# Design review: an antibody Fv against a bacterial thioesterase domain-containing protein

Target, a bacterial thioesterase domain-containing protein: MNDQQHFMRLERMYLSAPYNQQLYHNNTIKVTREQAIITTEVMEKHFHGAGAMHGSVYFKLLDDAAFFAVNSIIKDYMVYTVSFNVNLLRPVGTGIIKSVGMVKHQARNRLVAEANLYDQEGKLAACGTGNFMRSPLKLGEMPEYTRELSDEG

Starting Fv, with heavy (HC) and light (LC) chains each numbered sequentially: VH: QVQLVQSGAEVKKPGASVKVSCKASGYTFTIHYMNWVRQAPRQGLEWMGMITLASGTTRYAQKFKDRVTMTRDTSTSTVYMELSSLRSEDTAVYYCARQVVSRTSSQYKEYWGQGTLVTVSS VL: DIVMTQTPLSLSVTPGQPASISCRSSESDPERQLLSERYWYLHKPGQPPQLLIYLDSNRASGVPDRFSGSGSGTDFTLKISRVEAEDVGVYYCMQKLFSLQTFGGGTKVEIK

Structure prediction before any mutation:
């Protein structure tokens, strides 16, 4: 399987996951070697009681971008997040936002990636660093990863 | 399946306003946001702005910021674009367009309305 | 404001021959270049614009594989490996940065 097919299969897994389909809208993902870029729409349902985006949504978007950046170079297994530090820099309201994940270090049993989250105007709203490991879950056994790729309209 | 149906052609005098509607029809898709794009005679495509259906968040191109207002009615799946203080150079075909990611296939699609001719003449 | 410069302005192609259309973004900041997305459209007379390529290189649903998009940074290309009569129209590149969109000036493609 070439890199481009691997990236497209990862993108499909992300977009078809129930959590992403049910709780988030206007989602996009672009996976390239050592990098992932994710967009989503923040809505009022994502707010905490003070009327801005909940801290859990920051983590979700940062972790997902870092996660898929790491899995871009791991073709046989899913990875999983071991730990993730998040720095929350500014509040986020409704609208389209974007997270960028990038691999920073690869060792045999440990991968490190960073992510940045940008608000609707392109200003840095959060950043984070995560540690990842290979999981025992084979990508070749995941239905949305193995399903034939299609550009049907 | 999904169609974007726009309101009919309009003729306006300079200084007036025009409000163009764009209604989603067909089988169920949730409209999340809508772009508005125009093309004046013998000109290229020009992006005017966007609105999200769910939250009503808007972004406008700088050129139109002071004259355009976009709104939505979630109960009828309809978005509106109103352009005020019309000039002859606002004569154009106005399009609504939206992006959709299929929930079952991860495919990216884009739907365009049929276009609405607005003519501004003195 | 960002300017998207397309070349050539027009192109006359013998059927079955390849065509190439270039687009250059005026965005100079490397981070904003990374965050920017590129799209290609075909606008045929009497029809709304049709999306061909999204997110730099992905073909939209129903678009033939003779169309391909590539590029990075500020320079992007749409290639048509074998031009057919149905490919006649005006091609536009578009750069999207978050929700903001900027179209190129267009490239008219005709059959020779």
């Amino acid at each position: 399987m070439n890199d481009q097919q691997h990236f497209m299969r990862l993108e499909r897994m992300y977009l078809s996951a129930p959590y992403n389909q049910q709780l988030y809208h206007n989602n996009t993902i672009k996976v390239t070697r050592e990098q992932a870029i994710i967009t989503t729409e923040v809505m009022e349902k994502h707010f905490h009681g003070a009327g801005a985006m909940h801290g859990s949504v920051y983590f979700k978007l940062l972790d997902d971008a870092a996660f898929f950046a790491v899995n871009s170079i791991i073709k046989d297994y899913m990875v999983y997040t071991v730990s993730f530090n998040v720095n929350l820099l500014r509040p986020v309201g409704t609208g389209i936002i974007k997270s960028v994940g990038m691999v920073k270090h690869q060792a045999r049993n440990r991968l490190v990636a960073e992510a940045n989250l940008y608000d609707q105007e392109g200003k840095l709203a959060a950043c984070g660093t995560g540690n990842f490991m290979r999981s025992p879950l084979k990508l070749g056994e995941m239905p949305e990863y193995t399903r034939e790729l299609s550009d049907e309209g | 399946q999904v169609q974007l149906v726009q309101s009919g052609a309009e003729v306006k005098k300079p200084g007036a306003s025009v409000k163009v509607s764009c209604k989603a029809s067909g089988y169920t898709f949730t409209i999340h946001y809508m772009n508005w794009v125009r093309q004046a005679p013998r000109q290229g495509l020009e992006w005017m702005g966007m609105i999200t259906l769910a939250s009503g968040t808007t972004r406008y191109a700088q050129k139109f910021k002071d004259r355009v207002t976009m709104t939505r009615d979630t109960s009828t799946s309809t978005v509106y674009m109103e352009l005020s203080s019309l000039r002859s150079e606002d004569t154009a075909v106005y399009y609504c367009a939206r992006q959709v990611v299929s929930r079952t296939s991860s495919q990216y699609k884009e739907y365009w309305g049929q276009g609405t001719l607005v003519t501004v003449s003195s | 404001d960002i300017v998207m410069t397309q070349t050539p302005l027009s192109l006359s192609v013998t059927p079955g021959q390849p065509a190439s259309i270039s687009c250059r973004s005026s965005e100079s900041d490397p981070e904003r270049q990374l965050l920017s997305e590129r799209y290609w459209y075909l606008h045929k007379p009497g029809q709304p614009p049709q999306l061909l390529i999204y997110l730099d290189s992905n073909r939209a649903s129903g678009v033939p594989d003779r169309f391909s998009g590539s590029g990075s940074g500020t320079d992007f290309t749409l290639k048509i490996s074998r031009v057919e009569a149905e490919d006649v129209g005006v091609y536009y590149c578009m750069q999207k940065l978050f929700s903001l969109q900027t179209f190129g000036g267009g490239t008219k493609v005709e059959i020779k």

All structures and outcomes here are computed predictions of the binding interface, not measurements.

## Heavy-chain CDR-H1 and target Asn26

Trial 1 makes the edit HC Tyr33→His, and the binder is predicted to hold the target more loosely than the starting design, which remains the reference. The tyrosine rests against target Asn26 and Ile96, whereas the histidine variant cannot be placed reliably. A smaller, more polar ring probably covers this partly hydrophobic patch less well.

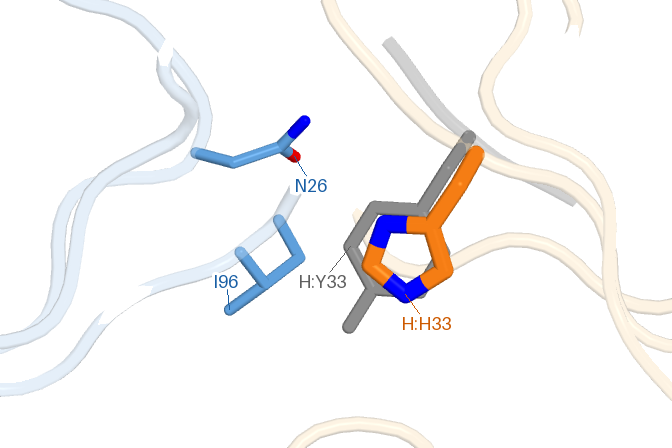
HC Tyr33→His beside target Asn26 and Ile96, with the old side chain gray, the new one orange and target residues blue. Only one of the repeated predictions is pictured each time, with dashes for its possible hydrogen bonds; the text follows the consensus of the predictions, so the two can differ.

In trial 2, HC His32→Gly enhances predicted affinity and becomes the reference. The histidine only grazes target Asn26 and Glu41, while the glycine backbone hydrogen-bonds to Asn26. Removing the side chain may let the loop settle closer, though the pose also shifts. HC Thr52 gains packing on target Ile96, and the HC Thr104 backbone bonds to target Arg147. In exchange, HC Tyr33, HC Ser106 and LC Ser57 lose contacts with target Asn26, Arg12 and Lys30, respectively.

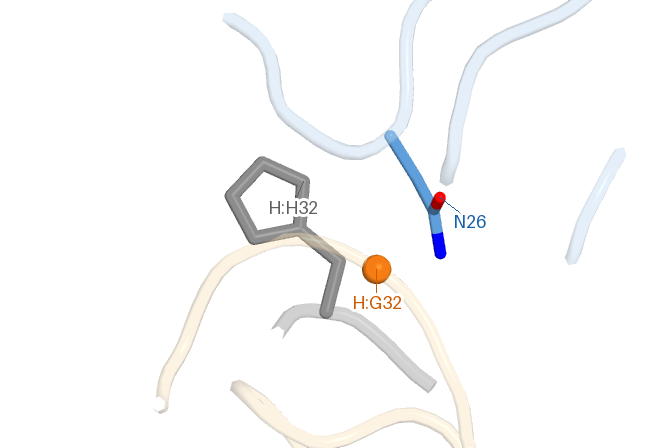
HC His32→Gly beside target Asn26, with the old binder laid onto the new pose.

## Heavy-chain CDR-H2 and CDR-H3

Trial 3, HC Thr57→Asn in CDR-H2, is modelled to bind far worse than the reference. Threonine lies against target Gly95, and the asparagine variant has no dependable pose. The compact, branched threonine may fit against the target backbone in a way the more polar amide cannot.

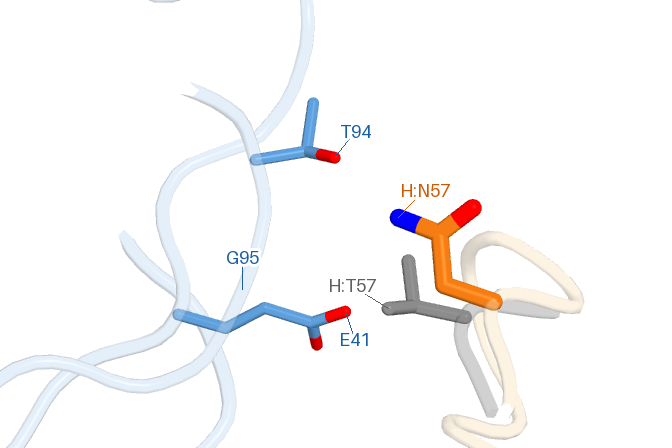
HC Thr57→Asn, overlaid on the reference pose, with target Glu41, Thr94 and Gly95.

With HC Arg103→Leu in trial 4, the binder is expected to bind far less tightly. This CDR-H3 arginine hydrogen-bonds through its backbone to target Gln21, and with leucine the binding geometry becomes uncertain. Leucine has the same backbone atoms, so that contact alone does not explain the loss.

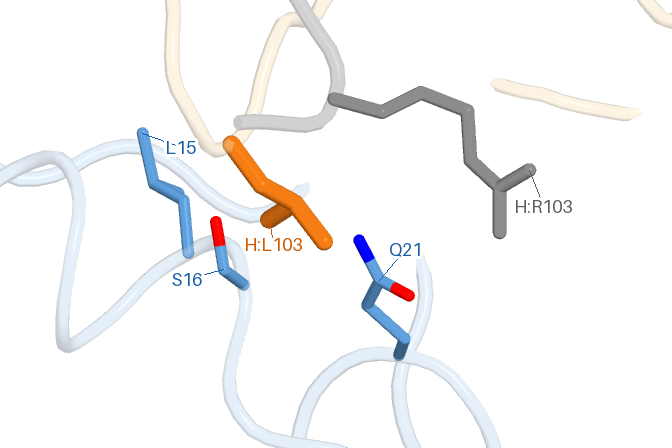
HC Arg103→Leu, overlaid on the reference pose, with target Leu15, Ser16 and Gln21.

In trial 5, the binder with HC Met50→Tyr is predicted to bind about as avidly as the reference, and the edit is not kept. Either side chain at this CDR-H2 position merely brushes target Ile96. Elsewhere, HC Ser55 gains packing on target Met43 and HC Lys109 forms a salt bridge with target Asp151, without a clear net benefit.

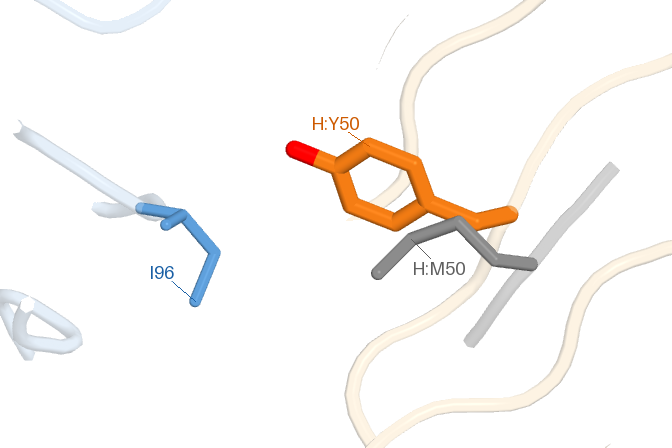
HC Met50→Tyr beside target Ile96.

## The light chain around target Lys98 and Tyr118

Once LC Phe98→Ile is made in trial 6, the binder is predicted to hold the target far more loosely. The CDR-L3 phenylalanine packs against target Lys98, Tyr118, Glu121 and Gly122, spanning strand and loop residues. The isoleucine variant finds no convincing placement, which suggests that hydrophobicity cannot replace the broad, flat ring.

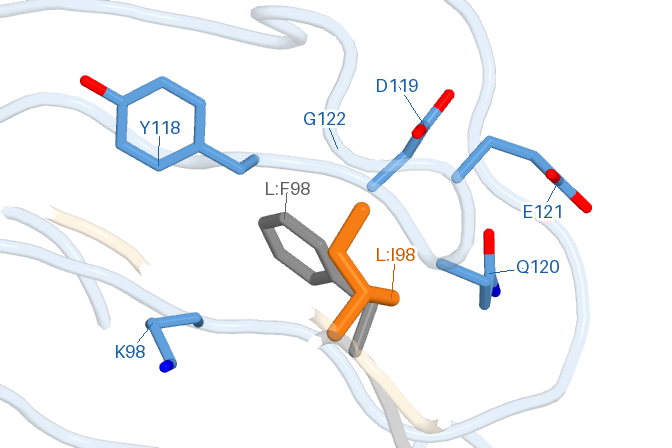
LC Phe98→Ile, overlaid on the reference pose, with target Lys98 and Tyr118 through Gly122.

Trial 7, LC Phe98→His, sharply reduces computed affinity. Histidine keeps a flat ring, yet no trustworthy pose emerges to replace the phenylalanine's packing. Taken with the isoleucine result, this implies that the site needs both aromatic shape and a sizeable nonpolar surface.

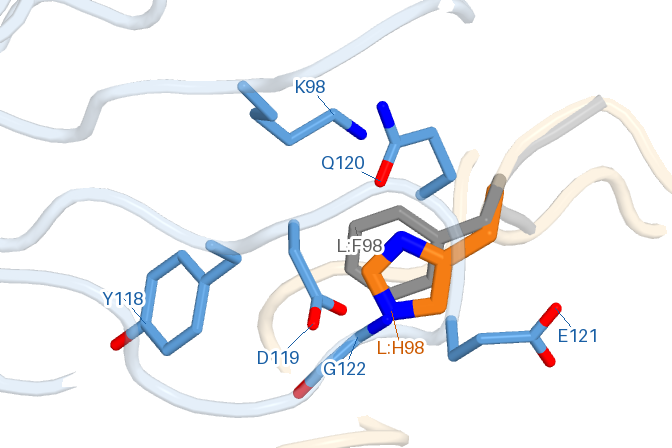
LC Phe98→His, overlaid on the reference pose, with target Lys98 and Tyr118 through Gly122.

Against the reference, LC Leu35→Val in trial 8 is modelled to bind far worse. This CDR-L1 leucine makes a backbone hydrogen bond to target Lys98 and nestles against target Val100 and Tyr118. Valine may be too short to reach those side chains, although the variant's pose is too uncertain to show it.

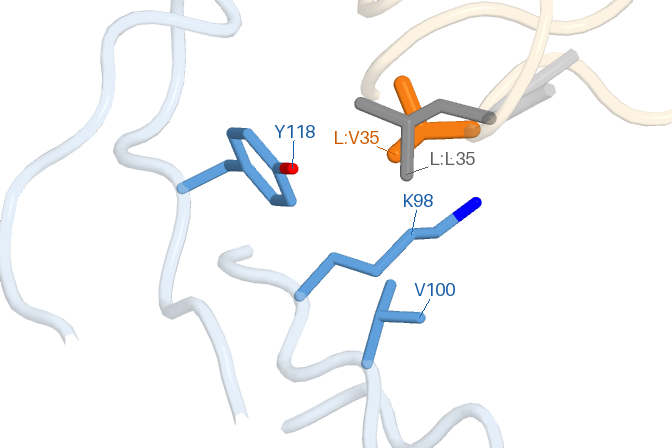
LC Leu35→Val with target Lys98, Val100 and Tyr118.

With LC Glu31→Gln in trial 9, the binder is expected to bind less tightly. Both versions of this CDR-L1 residue hydrogen-bond to target Tyr118 and pack against it, and HC Ser55 even gains contact with target Met43. The contacts therefore do not explain the decline. One possibility is that the charged carboxylate accepts a stronger hydrogen bond than the amide.

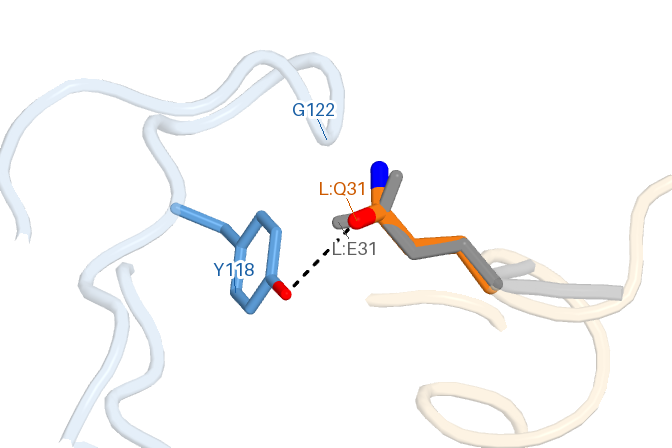
LC Glu31→Gln with target Tyr118 and Gly122.

In trial 10, the binder with LC Leu35→Met is predicted to bind far less avidly than the reference. Leucine's hold on target Lys98, Val100 and Tyr118 gives way to an unresolved pose. Methionine is hydrophobic and long enough, so reach alone seems insufficient.

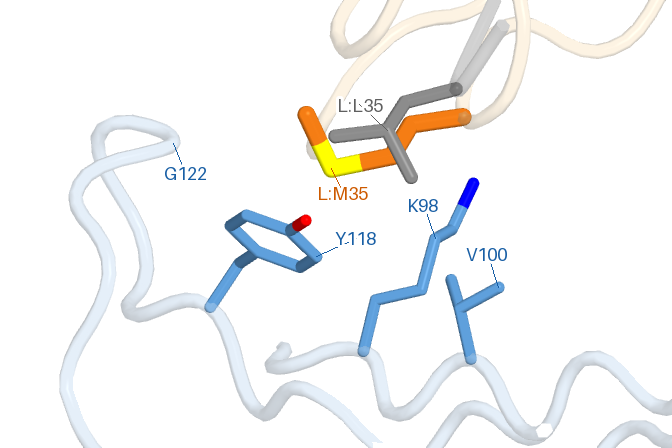
LC Leu35→Met with target Lys98, Val100, Tyr118 and Gly122.

Once trial 11 introduces LC Leu35→Ile, modelled binding is far looser. Isoleucine matches leucine in size but branches next to the backbone, and this variant also lacks a reliable placement. The valine, methionine and isoleucine results together suggest that the surface at target Val100 and Tyr118 selects leucine's particular shape.

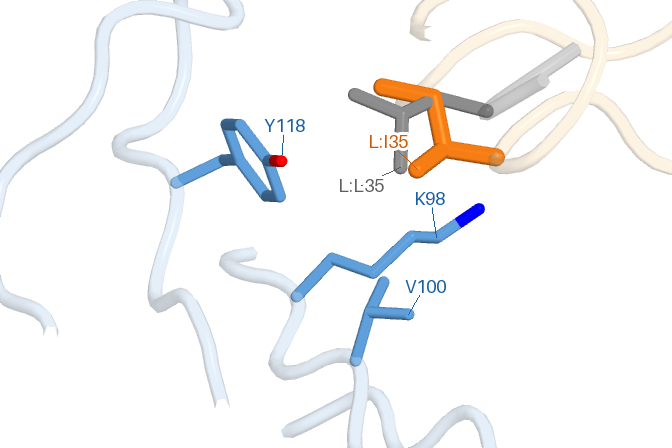
LC Leu35→Ile with target Lys98, Val100 and Tyr118.

## Heavy-chain contacts with the target's tail and loops

In trial 12, HC Ser105→Tyr is roughly neutral for predicted affinity and is not carried forward. The CDR-H3 serine scarcely reaches target Leu15, whereas tyrosine lies along target Asp151, Glu152 and Gly153. These residues end the target chain and may be mobile, which could make packing against them worth little.

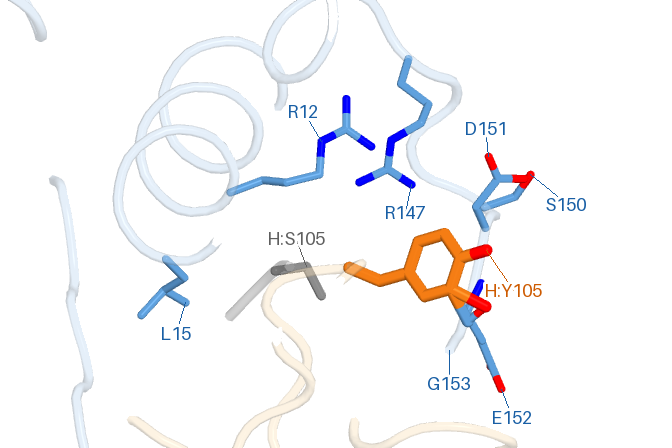
HC Ser105→Tyr with target Arg12, Leu15, Arg147 and Ser150 through Gly153.

Trial 13, HC Ile31→Arg in CDR-H1, is computed to bind better than the reference and replaces it, retaining HC Gly32. Isoleucine has no consistent target contact, while arginine leans on target His25. The HC Ser55 backbone also gains a hydrogen bond to target Glu41. Arginine's longer reach may help, as may its positive charge.

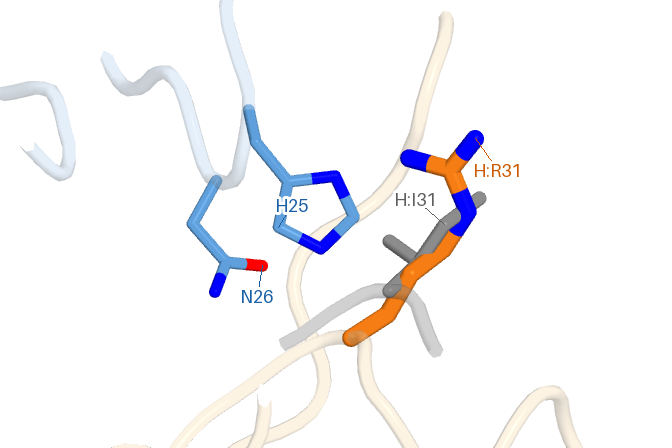
HC Ile31→Arg beside target His25 and Asn26.

With HC Arg31→Asp in trial 14, the binder is expected to bind less tightly, so arginine stays. Aspartate only skims target His25, and the HC Ser55 backbone bond to target Glu41 disappears, although HC Ser105 gains packing on target Glu152. The edit both shortens the side chain and reverses its charge, so the two effects cannot be separated.

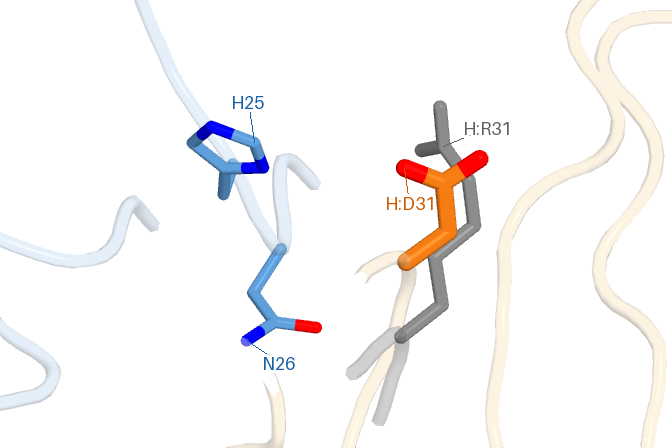
HC Arg31→Asp beside target His25 and Asn26.

In trial 15, the binder with HC Ser55→Leu is predicted to bind far less avidly than the reference. This CDR-H2 serine hydrogen-bonds to target Glu41 through both backbone and side chain, whereas leucine makes only glancing contact with target Thr94. The pose shifts, and HC Thr30, Gly32 and Thr52 lose hydrogen bonds to target His25, Asn26 and Glu41, respectively. New bonds from HC Gly32 to target Glu41 and from HC Arg103 to target Gln21 do not compensate. A bulky nonpolar group probably disrupts the hydroxyl contacts around the Glu41 carboxylate.

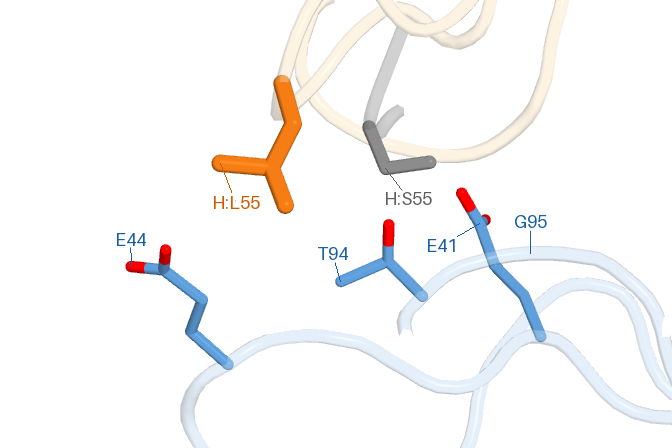
HC Ser55→Leu with target Glu41, Glu44, Thr94 and Gly95.

## Light-chain CDR-L3 and target Gly122

Once LC Leu97→Phe is made in trial 16, the binder is predicted to hold the target more tightly, and it becomes the reference. Leucine makes no lasting contact, but phenylalanine reaches target Gly122, where the absence of a side chain may let the ring approach the backbone. HC Ser55 and LC Leu34 gain packing on target Met43 and Ile37, respectively, and HC Ser106 bonds to the backbone of target Ile29 while losing its packing on Glu11. The backbone bonds from HC Thr30 to target His25 and from HC Ser55 to target Glu41 are also lost, so the benefit may reflect a wider adjustment.

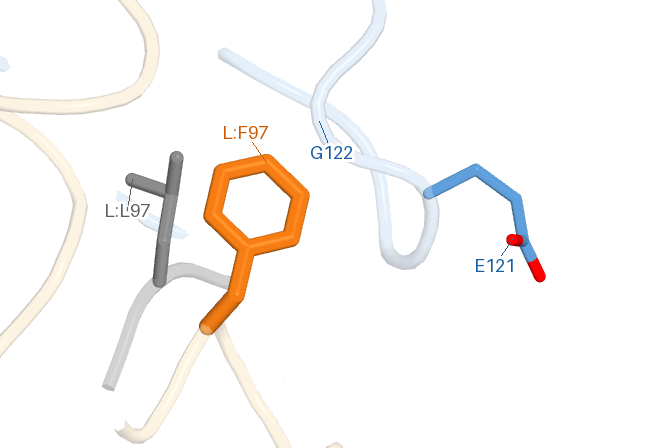
LC Leu97→Phe beside target Glu121 and Gly122.

## The interface as a whole

The best design carries HC Ile31→Arg, HC His32→Gly and LC Leu97→Phe. It has a confidently modelled interface and is predicted to bind far better than the start.

Final sequence: VH: QVQLVQSGAEVKKPGASVKVSCKASGYTFTRGYMNWVRQAPRQGLEWMGMITLASGTTRYAQKFKDRVTMTRDTSTSTVYMELSSLRSEDTAVYYCARQVVSRTSSQYKEYWGQGTLVTVSS VL: DIVMTQTPLSLSVTPGQPASISCRSSESDPERQLLSERYWYLHKPGQPPQLLIYLDSNRASGVPDRFSGSGSGTDFTLKISRVEAEDVGVYYCMQKFFSLQTFGGGTKVEIK

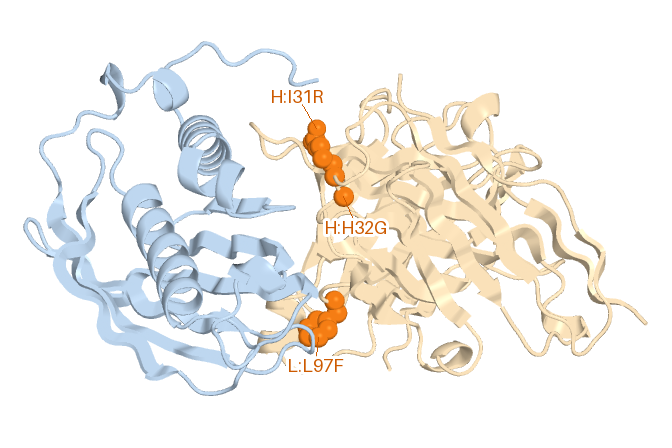
The final complex, with the target pale blue, the binder pale orange and side chains that differ from the start as orange spheres.

On the light chain, the predictions favor a close nonpolar fit around target Lys98, Tyr118 and Gly122, supplied by LC Leu35, Phe97 and Phe98. They also prefer LC Glu31 to its amide as the partner for target Tyr118. The salt bridge from LC Glu37 to target Lys98 adjoins this patch, though no trial tests it.

On the heavy chain, they favor HC Gly32 and the aromatic HC Tyr33 beside target Asn26, with small hydroxyl side chains at HC Ser55 and Thr57 facing target Glu41 and Thr94. Arginine is preferred at HC positions 31 and 103 for less certain reasons: Arg31 is not among the final design's steady contacts, and Arg103 bonds through its backbone.

The predictions argue against shrinking HC Tyr33 or LC Phe98, reshaping LC Leu35 even conservatively, or placing nonpolar bulk beside target Glu41, and tyrosine at HC position 50 or 105 offers no clear advantage. They favor preserving side chains that already fit and editing nearby positions that make little contact with the target.